# Mutational analysis of a minibinder against Carboxylesterase 2

The target is Carboxylesterase 2 from Chlorobiaceae.

Target sequence: MPRNNTMQLTYLDRPSSSPATPAQLLILLHGYGSNERDLYQIGPYVSDRHRIISVRAPLVLEREMYAWFPLAFTPEGIRVDREEAARARVLLCDFLREITRTHLPEGGKPWLMGFSQGAVMSYLAALNEPGLVSGVIALSGQLPDNAEELNLQHDHFRKLPFLVMHGTYDDVLPVGNGTQAREWLSGNIEDITYHQYGMGHEIIPEQLDQIREWLARKS

Starting minibinder sequence: MTLDEKADQYLEENPDIKKAVDSEPGLKEYIIARAKKAETDPEKKLKKLFRVYAIIFRGLRPQ

Structure prediction before any mutation:
Amino acid sequence: MPRNNTMQLTYLDRPSSSPATPAQLLILLHGYGSNERDLYQIGPYVSDRHRIISVRAPLVLEREMYAWFPLAFTPEGIRVDREEAARARVLLCDFLREITRTHLPEGGKPWLMGFSQGAVMSYLAALNEPGLVSGVIALSGQLPDNAEELNLQHDHFRKLPFLVMHGTYDDVLPVGNGTQAREWLSGNIEDITYHQYGMGHEIIPEQLDQIREWLARKS
Amino acid sequence: MTLDEKADQYLEENPDIKKAVDSEPGLKEYIIARAKKAETDPEKKLKKLFRVYAIIFRGLRPQ
């Protein structure tokens, strides 16, 4: 059952099966038109040690379909209202503060794993408030085109580890978005790991093993 | 047939895909426009994009 106590966002909560000391937290951020159950099911495959929090995005598109911020599909392309994206980022960052206070009282910061629009949200959170997170796993995402302008806390941001993964024939967000993120991050952070897979806009089992290994090394 | 007419035919032949695509305003026209820009085989690109976006919008609906 999703939790919605004093938090501004609804979420699913799975305690770790092999809890770390001190506690560790992994936050899952689904893509546009999805919901908190989508990534929740892969949580056990990427970590036994992290508590898994799978967040429902705040904007209701339809029953069981949510988004972080709206997209307008036009023949000229996809349009994003930057103020809507910023509002979503503020909500996410407020949630991260509260979930950290609740589940990491002895210290530490959550890890983020986002898919598609959830990966964009992960980048926005890390760029705007690098002190709130331990690191980012960005799956089939896109680095914000104003990342340079957003990176105002560079000394903290540069220390965050990133794992970036992308499908070579992704028809939703072309693989160039993944390689552009790799290129920019390589000039702006100390610890970037990048993988490509022969897949579309999706997550495949091979990725889960690599995410598990990466997260174990960095956590 | 124009690519627009092929899109309409494909969606009528695939009602579940049509339902998913129609549920998002502007998505059909966006997909058609993307397919028109394909360097090879716009009809194949069109059908692939319809299937990809239908999966995104269908796979999470409650039973």

All structures, and the effect of each mutation on binding, are computed predictions rather than measurements.

## 1. V52L

Given V52L, the variant is expected to fall short of the starting design in binding the target. Binder Val52, in helix 4, only grazes target Val172. Leucine is one carbon larger and might seem able to close that gap, but the variant cannot be placed on the target with confidence. The longer side chain may fit poorly here, although there are no reliable new contacts to confirm this. The starting design remains the current lead.

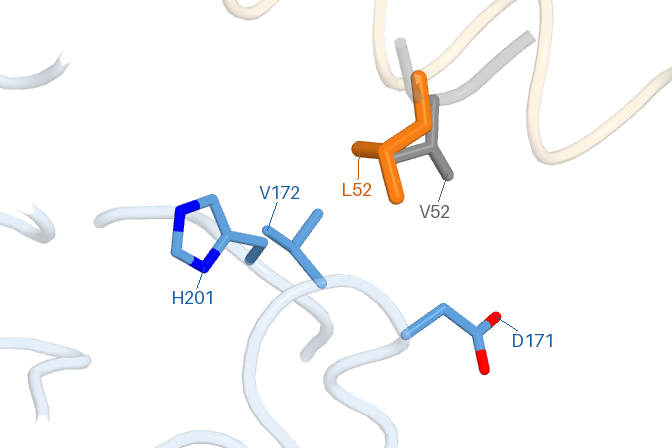
V52L beside target Asp171, Val172 and His201, with the old side chain in gray, the new one in orange and target residues in blue. In every panel, a dashed line is a polar contact in that particular model; some don't hold up in repeat predictions, and the text doesn't count them.

## 2. A33Q

When A33Q is introduced into the current lead, predicted binding declines. Binder Ala33, in helix 3, rests against target Pro75, and glutamine keeps that contact. Elsewhere, binder Tyr53 gains contact with target Phe73, while binder Glu24 stops packing against target Tyr32. A methyl group suits the nonpolar ring of proline, and a longer, polar side chain may be accommodated only by disturbing other parts of the interface. Ala33 is kept.

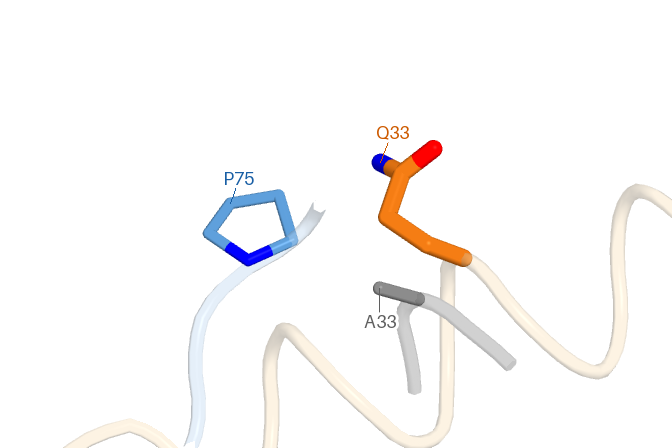
A33Q next to target Pro75.

## 3. E29L+Y30L

With E29L+Y30L, computed affinity is diminished relative to the current lead. Both positions lie in binder helix 3. Glu29 only brushes target Pro75, whereas Tyr30 lies across target Phe73, Thr74, Gly77 and Ile78. No dependable binding geometry emerges for the double mutant. Leucine probably cannot cover this patch as a broad aromatic ring does, but the round does not separate that loss from the removal of the charge at position 29. Neither mutation is carried forward.

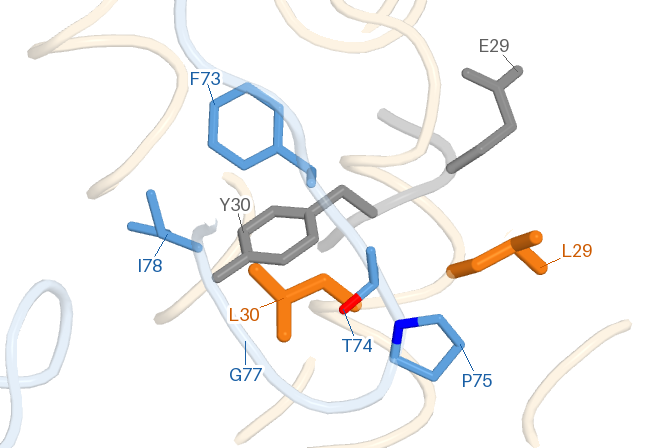
E29L+Y30L with target Phe73, Thr74, Pro75, Gly77 and Ile78.

## 4. A33K+I56V

For the A33K+I56V variant, the predicted verdict is a severely impaired binder. In the current lead, Ala33 meets target Pro75, and Ile56, in helix 4, sits against target Val172 and His201. The mutations place a long, charged side chain at the first site and remove a carbon from the second, and the position of the binder becomes uncertain. Crowding at one site and looser packing at the other are both plausible, and their shares cannot be assigned. Both mutations are discarded.

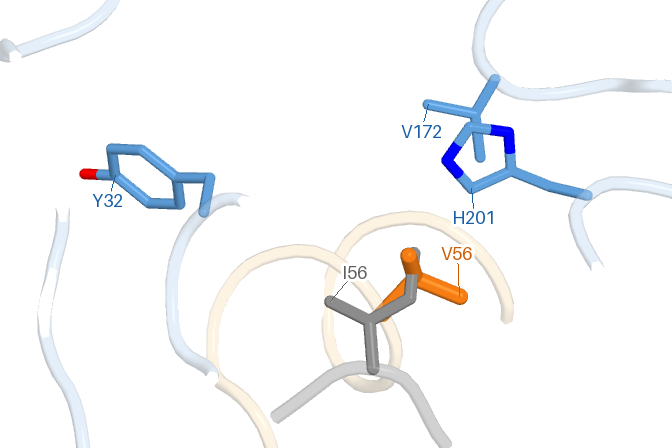
I56V with target Tyr32, Val172 and His201.

## 5. T40E

Given T40E, the variant is expected to surpass the current lead in binding the target. Position 40 lies in the binder loop between helices 3 and 4, and neither threonine nor glutamate makes a persistent contact with the target there. The contacts therefore do not explain the gain, and an effect of the added negative charge on the loop is only a conjecture. The T40E variant becomes the current lead.

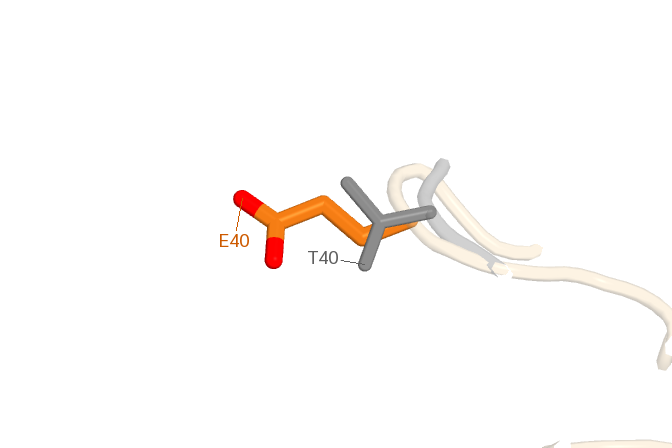
T40E, with no target residue near enough to be drawn.

## 6. E24Q+F57V

When E24Q+F57V is introduced, modelled binding declines sharply. In the current lead, the loop residue Glu24 forms a hydrogen bond with target Tyr32 and leans on target Phe73. Binder Phe57, in helix 4, packs among target Tyr32, Met65 and Phe73. The variant yields no reliable complex. Glutamine preserves the size of glutamate and can still form hydrogen bonds, whereas valine has much less reach than phenylalanine. Lost hydrophobic packing at position 57 is thus the likelier cause, though it is not isolated. The current lead is unchanged.

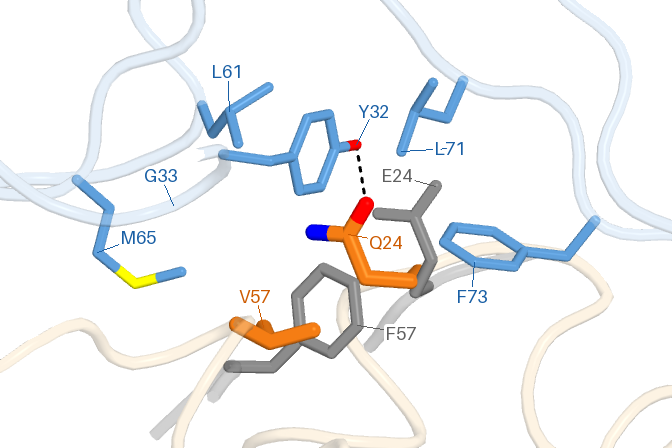
E24Q+F57V among target Tyr32, Gly33, Leu61, Met65, Leu71 and Phe73.

## 7. V52I+F57L

With V52I+F57L, predicted affinity is greatly diminished relative to the current lead. Both mutations fall in binder helix 4, where Val52 skims target Val172 and Phe57 engages target Tyr32, Met65 and Phe73. Although both positions remain hydrophobic, the variant has no well-defined placement on the target. Added bulk at position 52, loss of the ring at position 57, or the combination could be responsible. Neither mutation is retained from this round.

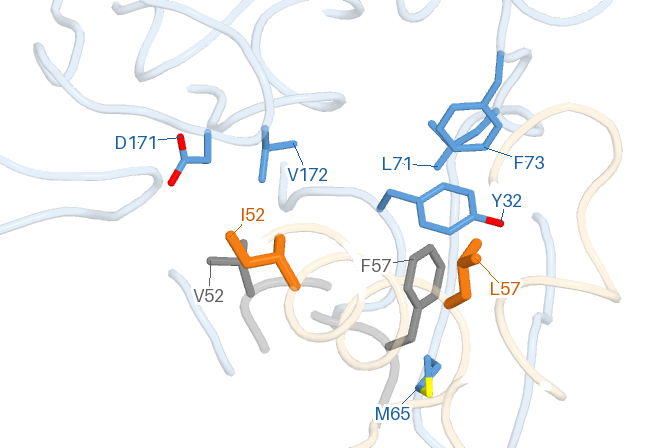
V52I+F57L with target Tyr32, Met65, Leu71, Phe73, Asp171 and Val172.

## 8. E24Q+R61P

The E24Q+R61P variant is predicted to be an improved binder. Binder Gln24 keeps the hydrogen bond to target Tyr32 and the packing against target Phe73, so these contacts do not appear to need a negative charge. Position 61, in the binder's C-terminal loop, has no lasting target contact as either arginine or proline.

The unchanged contacts leave the gain unexplained. A neutral amide may be easier to bury beside aromatic rings, or proline may restrain the tail, but neither mutation can be credited alone. The result does add to the suspicion that F57V drove the loss in round 6. Both mutations join T40E in the current lead.

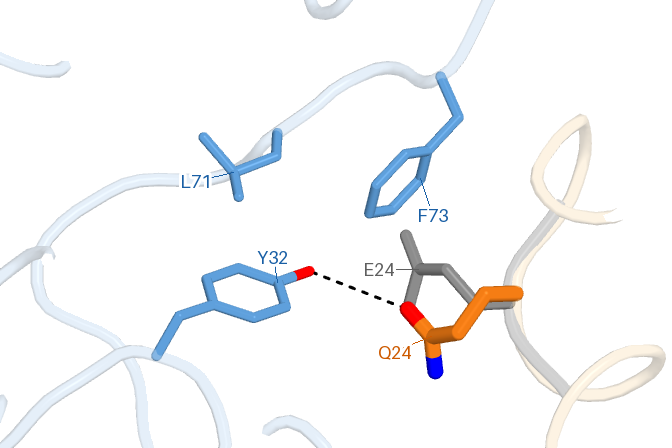
E24Q with target Tyr32, Leu71 and Phe73.

## 9. P25Y+L49Y

Given P25Y+L49Y, the variant is expected to fall far short of the current lead in binding the target. Binder Pro25, in the loop before helix 3, makes only glancing contact with target Phe73. Binder Leu49, in helix 4, lies against target Asp171, which also forms salt bridges with binder Lys45 and Lys48. With the two tyrosines, no trustworthy arrangement of the complex is found. A bulky ring at position 49 could crowd the salt bridges, while replacing proline could alter the loop. Both mutations are set aside.

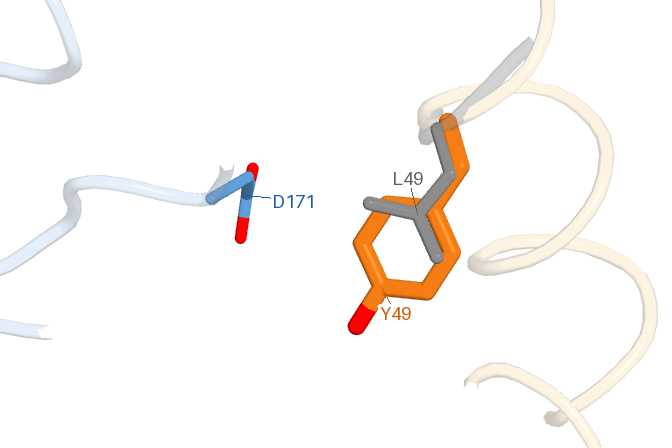
L49Y beside target Asp171.

## 10. P25E

When P25E is introduced into the current lead, predicted binding holds about steady. Glutamate, like proline, only just reaches target Phe73. The binder loop therefore seems not to depend on the rigidity of proline. This points toward L49Y as the problem in round 9, although tolerance of glutamate does not establish tolerance of tyrosine. Pro25 stays in the current lead.

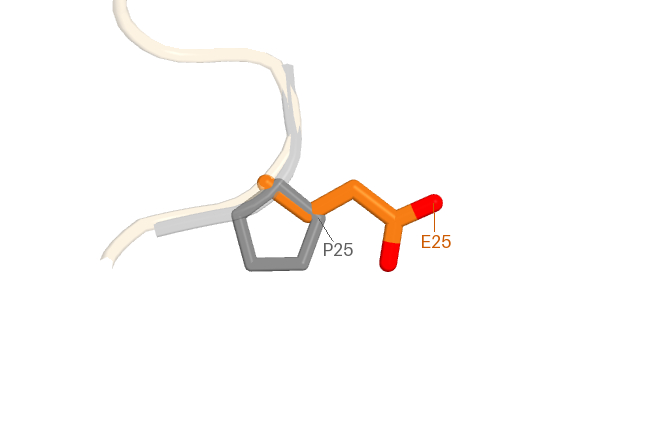
P25E, with no target residue close enough to appear.

## 11. V52L

With V52L, now made in a design carrying T40E+E24Q+R61P, computed affinity is diminished relative to the current lead. Where binder Val52 hardly reaches target Val172, Leu52 packs against both Val172 and Asp171 of the target. At the same time, binder Lys48, one helical turn away, loses its packing against Asp171. Leucine may be gaining its contacts at the expense of this neighbor, which would also fit round 1. Giving one residue more contact need not improve the interface as a whole. Val52 is kept.

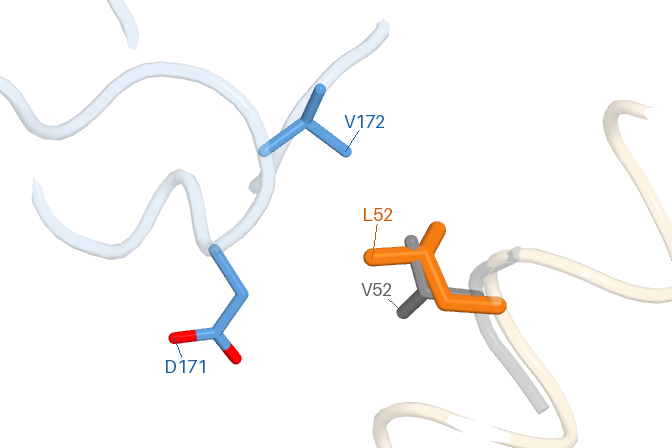
V52L with target Asp171 and Val172.

## 12. Y53W+F57L

For Y53W+F57L, the predicted verdict is a stronger binder than the current lead. In binder helix 4, Tyr53 contacts only target Val172, whereas the larger Trp53 spans target Phe73, Ile78 and Val172. Binder Leu57 retains the contacts of Phe57 with target Tyr32 and Met65 but gives up Phe73. The binder shifts on the target, and its Gln24 gains packing against target Tyr32.

The mutations appear complementary, with the indole of tryptophan taking over the Phe73 contact that leucine relinquishes. That could explain why F57L accompanies a gain here and a large loss in round 7, though neither mutation is tested alone. Both enter the current lead.

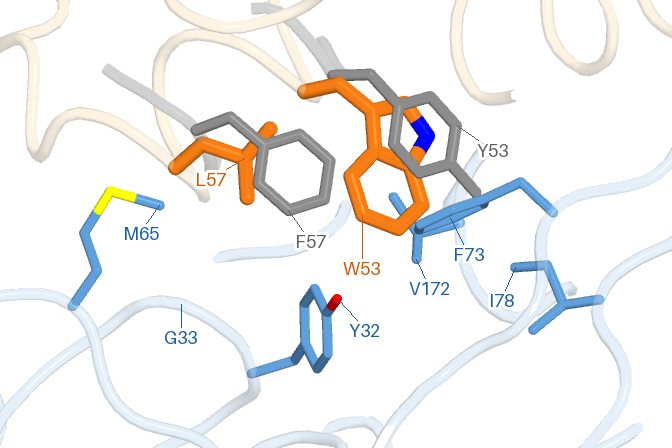
Y53W+F57L among target Tyr32, Gly33, Met65, Phe73, Ile78 and Val172.

## 13. Y30W

Given Y30W, the variant is expected to bind far more weakly than the current lead. In binder helix 3, tryptophan keeps the contacts of Tyr30 with target Phe73, Gly77 and Ile78 but loses Thr74. The effects extend to helix 4, where Trp53 parts from target Ile78 and Ile56 from target Val172, although Lys45 gains packing against target Asp171. A second indole probably competes with Trp53 for the same hydrophobic surface. Tyr30 is retained.

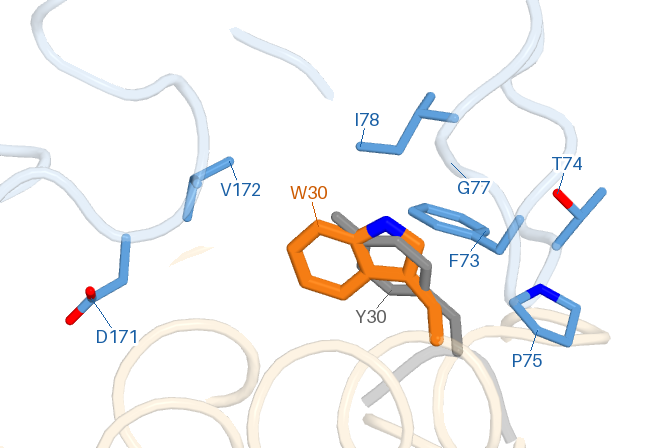
Y30W with target Phe73, Thr74, Pro75, Gly77, Ile78, Asp171 and Val172.

## 14. Q63N

When Q63N is introduced, modelled binding is essentially unchanged. The mutation shortens the amide side chain of the binder's C-terminal residue, which has no consistent target contact before or after. A neutral result fits so small a change outside the interface, and the current lead keeps Gln63.

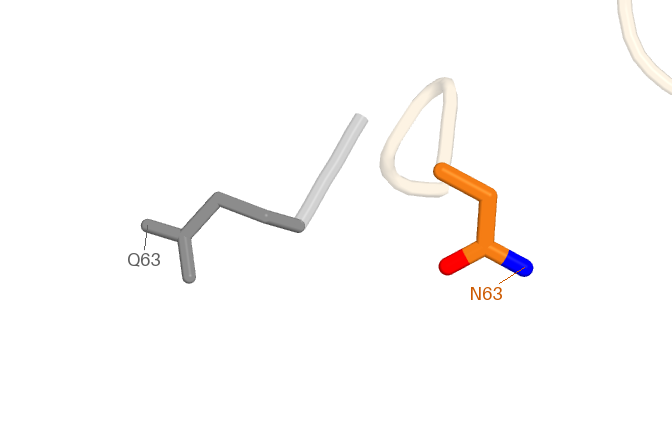
Q63N, with the old binder superimposed on the new pose and no target residue near enough to be drawn.

## 15. I55S

With I55S, predicted affinity is retained at about the level of the current lead. Although binder position 55 lies in helix 4 next to Ile56, neither isoleucine nor serine engages the target steadily there. This probably explains why a small polar side chain can replace a hydrophobic one. The mutation offers no clear advantage and is not adopted.

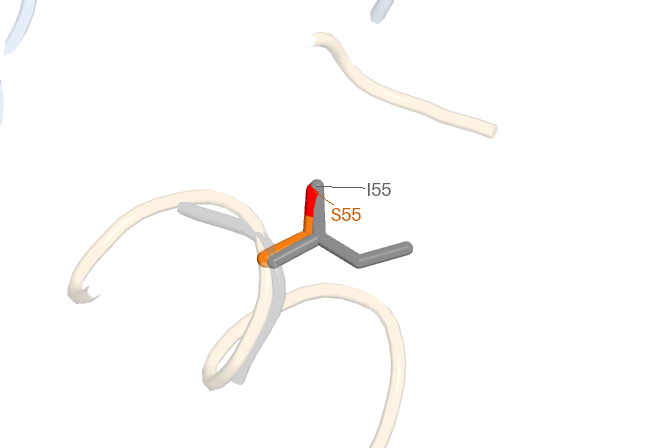
I55S, with no target residue within drawing range.

## The final design and the preferences of the target

The best design is the one from round 12, carrying E24Q+T40E+Y53W+F57L+R61P. It is predicted to bind far better than the starting design, and its interface is modelled with confidence.

Final sequence: MTLDEKADQYLEENPDIKKAVDSQPGLKEYIIARAKKAEEDPEKKLKKLFRVWAIILRGLPPQ

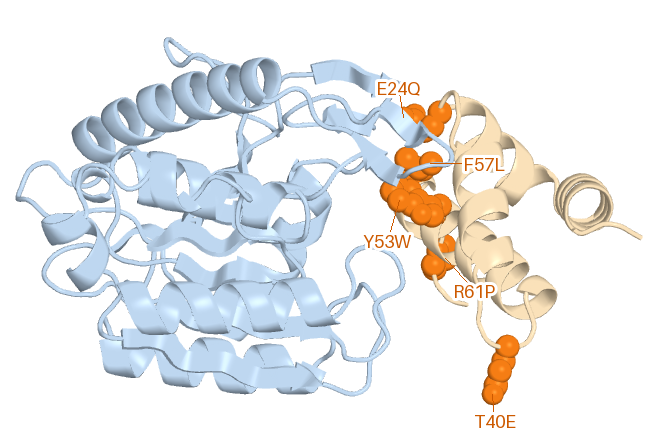
The final complex, with the target in pale blue, the binder in pale orange and the side chains that differ from the start as orange spheres.

The predictions favor a binder that covers target Phe73, Ile78 and Val172 with hydrophobic side chains of matched sizes. The preferred aromatic pair on the binder is Tyr30 with Trp53, supported by Leu27 on target Phe73 and Ile56 on target Val172 and His201. Binder position 57 appears to need enough hydrophobic reach to meet target Tyr32 and Met65, which leucine provides when paired with Trp53. A small alanine at binder position 33 suits target Pro75.

The favored design also has two polar anchors. At one, binder Gln24 forms a hydrogen bond with target Tyr32, while the adjacent Ser23 rests on target Glu62. At the other, target Asp171 is held by salt bridges from binder Lys45 and Lys48, a hydrogen bond to its backbone from binder Arg34, and packing from binder Leu49. The roles of Ser23, Leu27 and these three basic residues rest on modelled contacts alone, since none is mutated.

The predictions disfavor tryptophan at binder position 30 alongside Trp53, glutamine at 33 and leucine at 52. Y30L, A33K, L49Y, V52I, I56V and F57V also warrant caution, although each is seen only in a pair. Positions 25, 55 and 63 tolerate the single mutations tried, and glutamate is favored at 40 despite having no steady contact. Overall, the predictions favor added bulk only where it reaches more of the target without displacing the binder's other packing residues.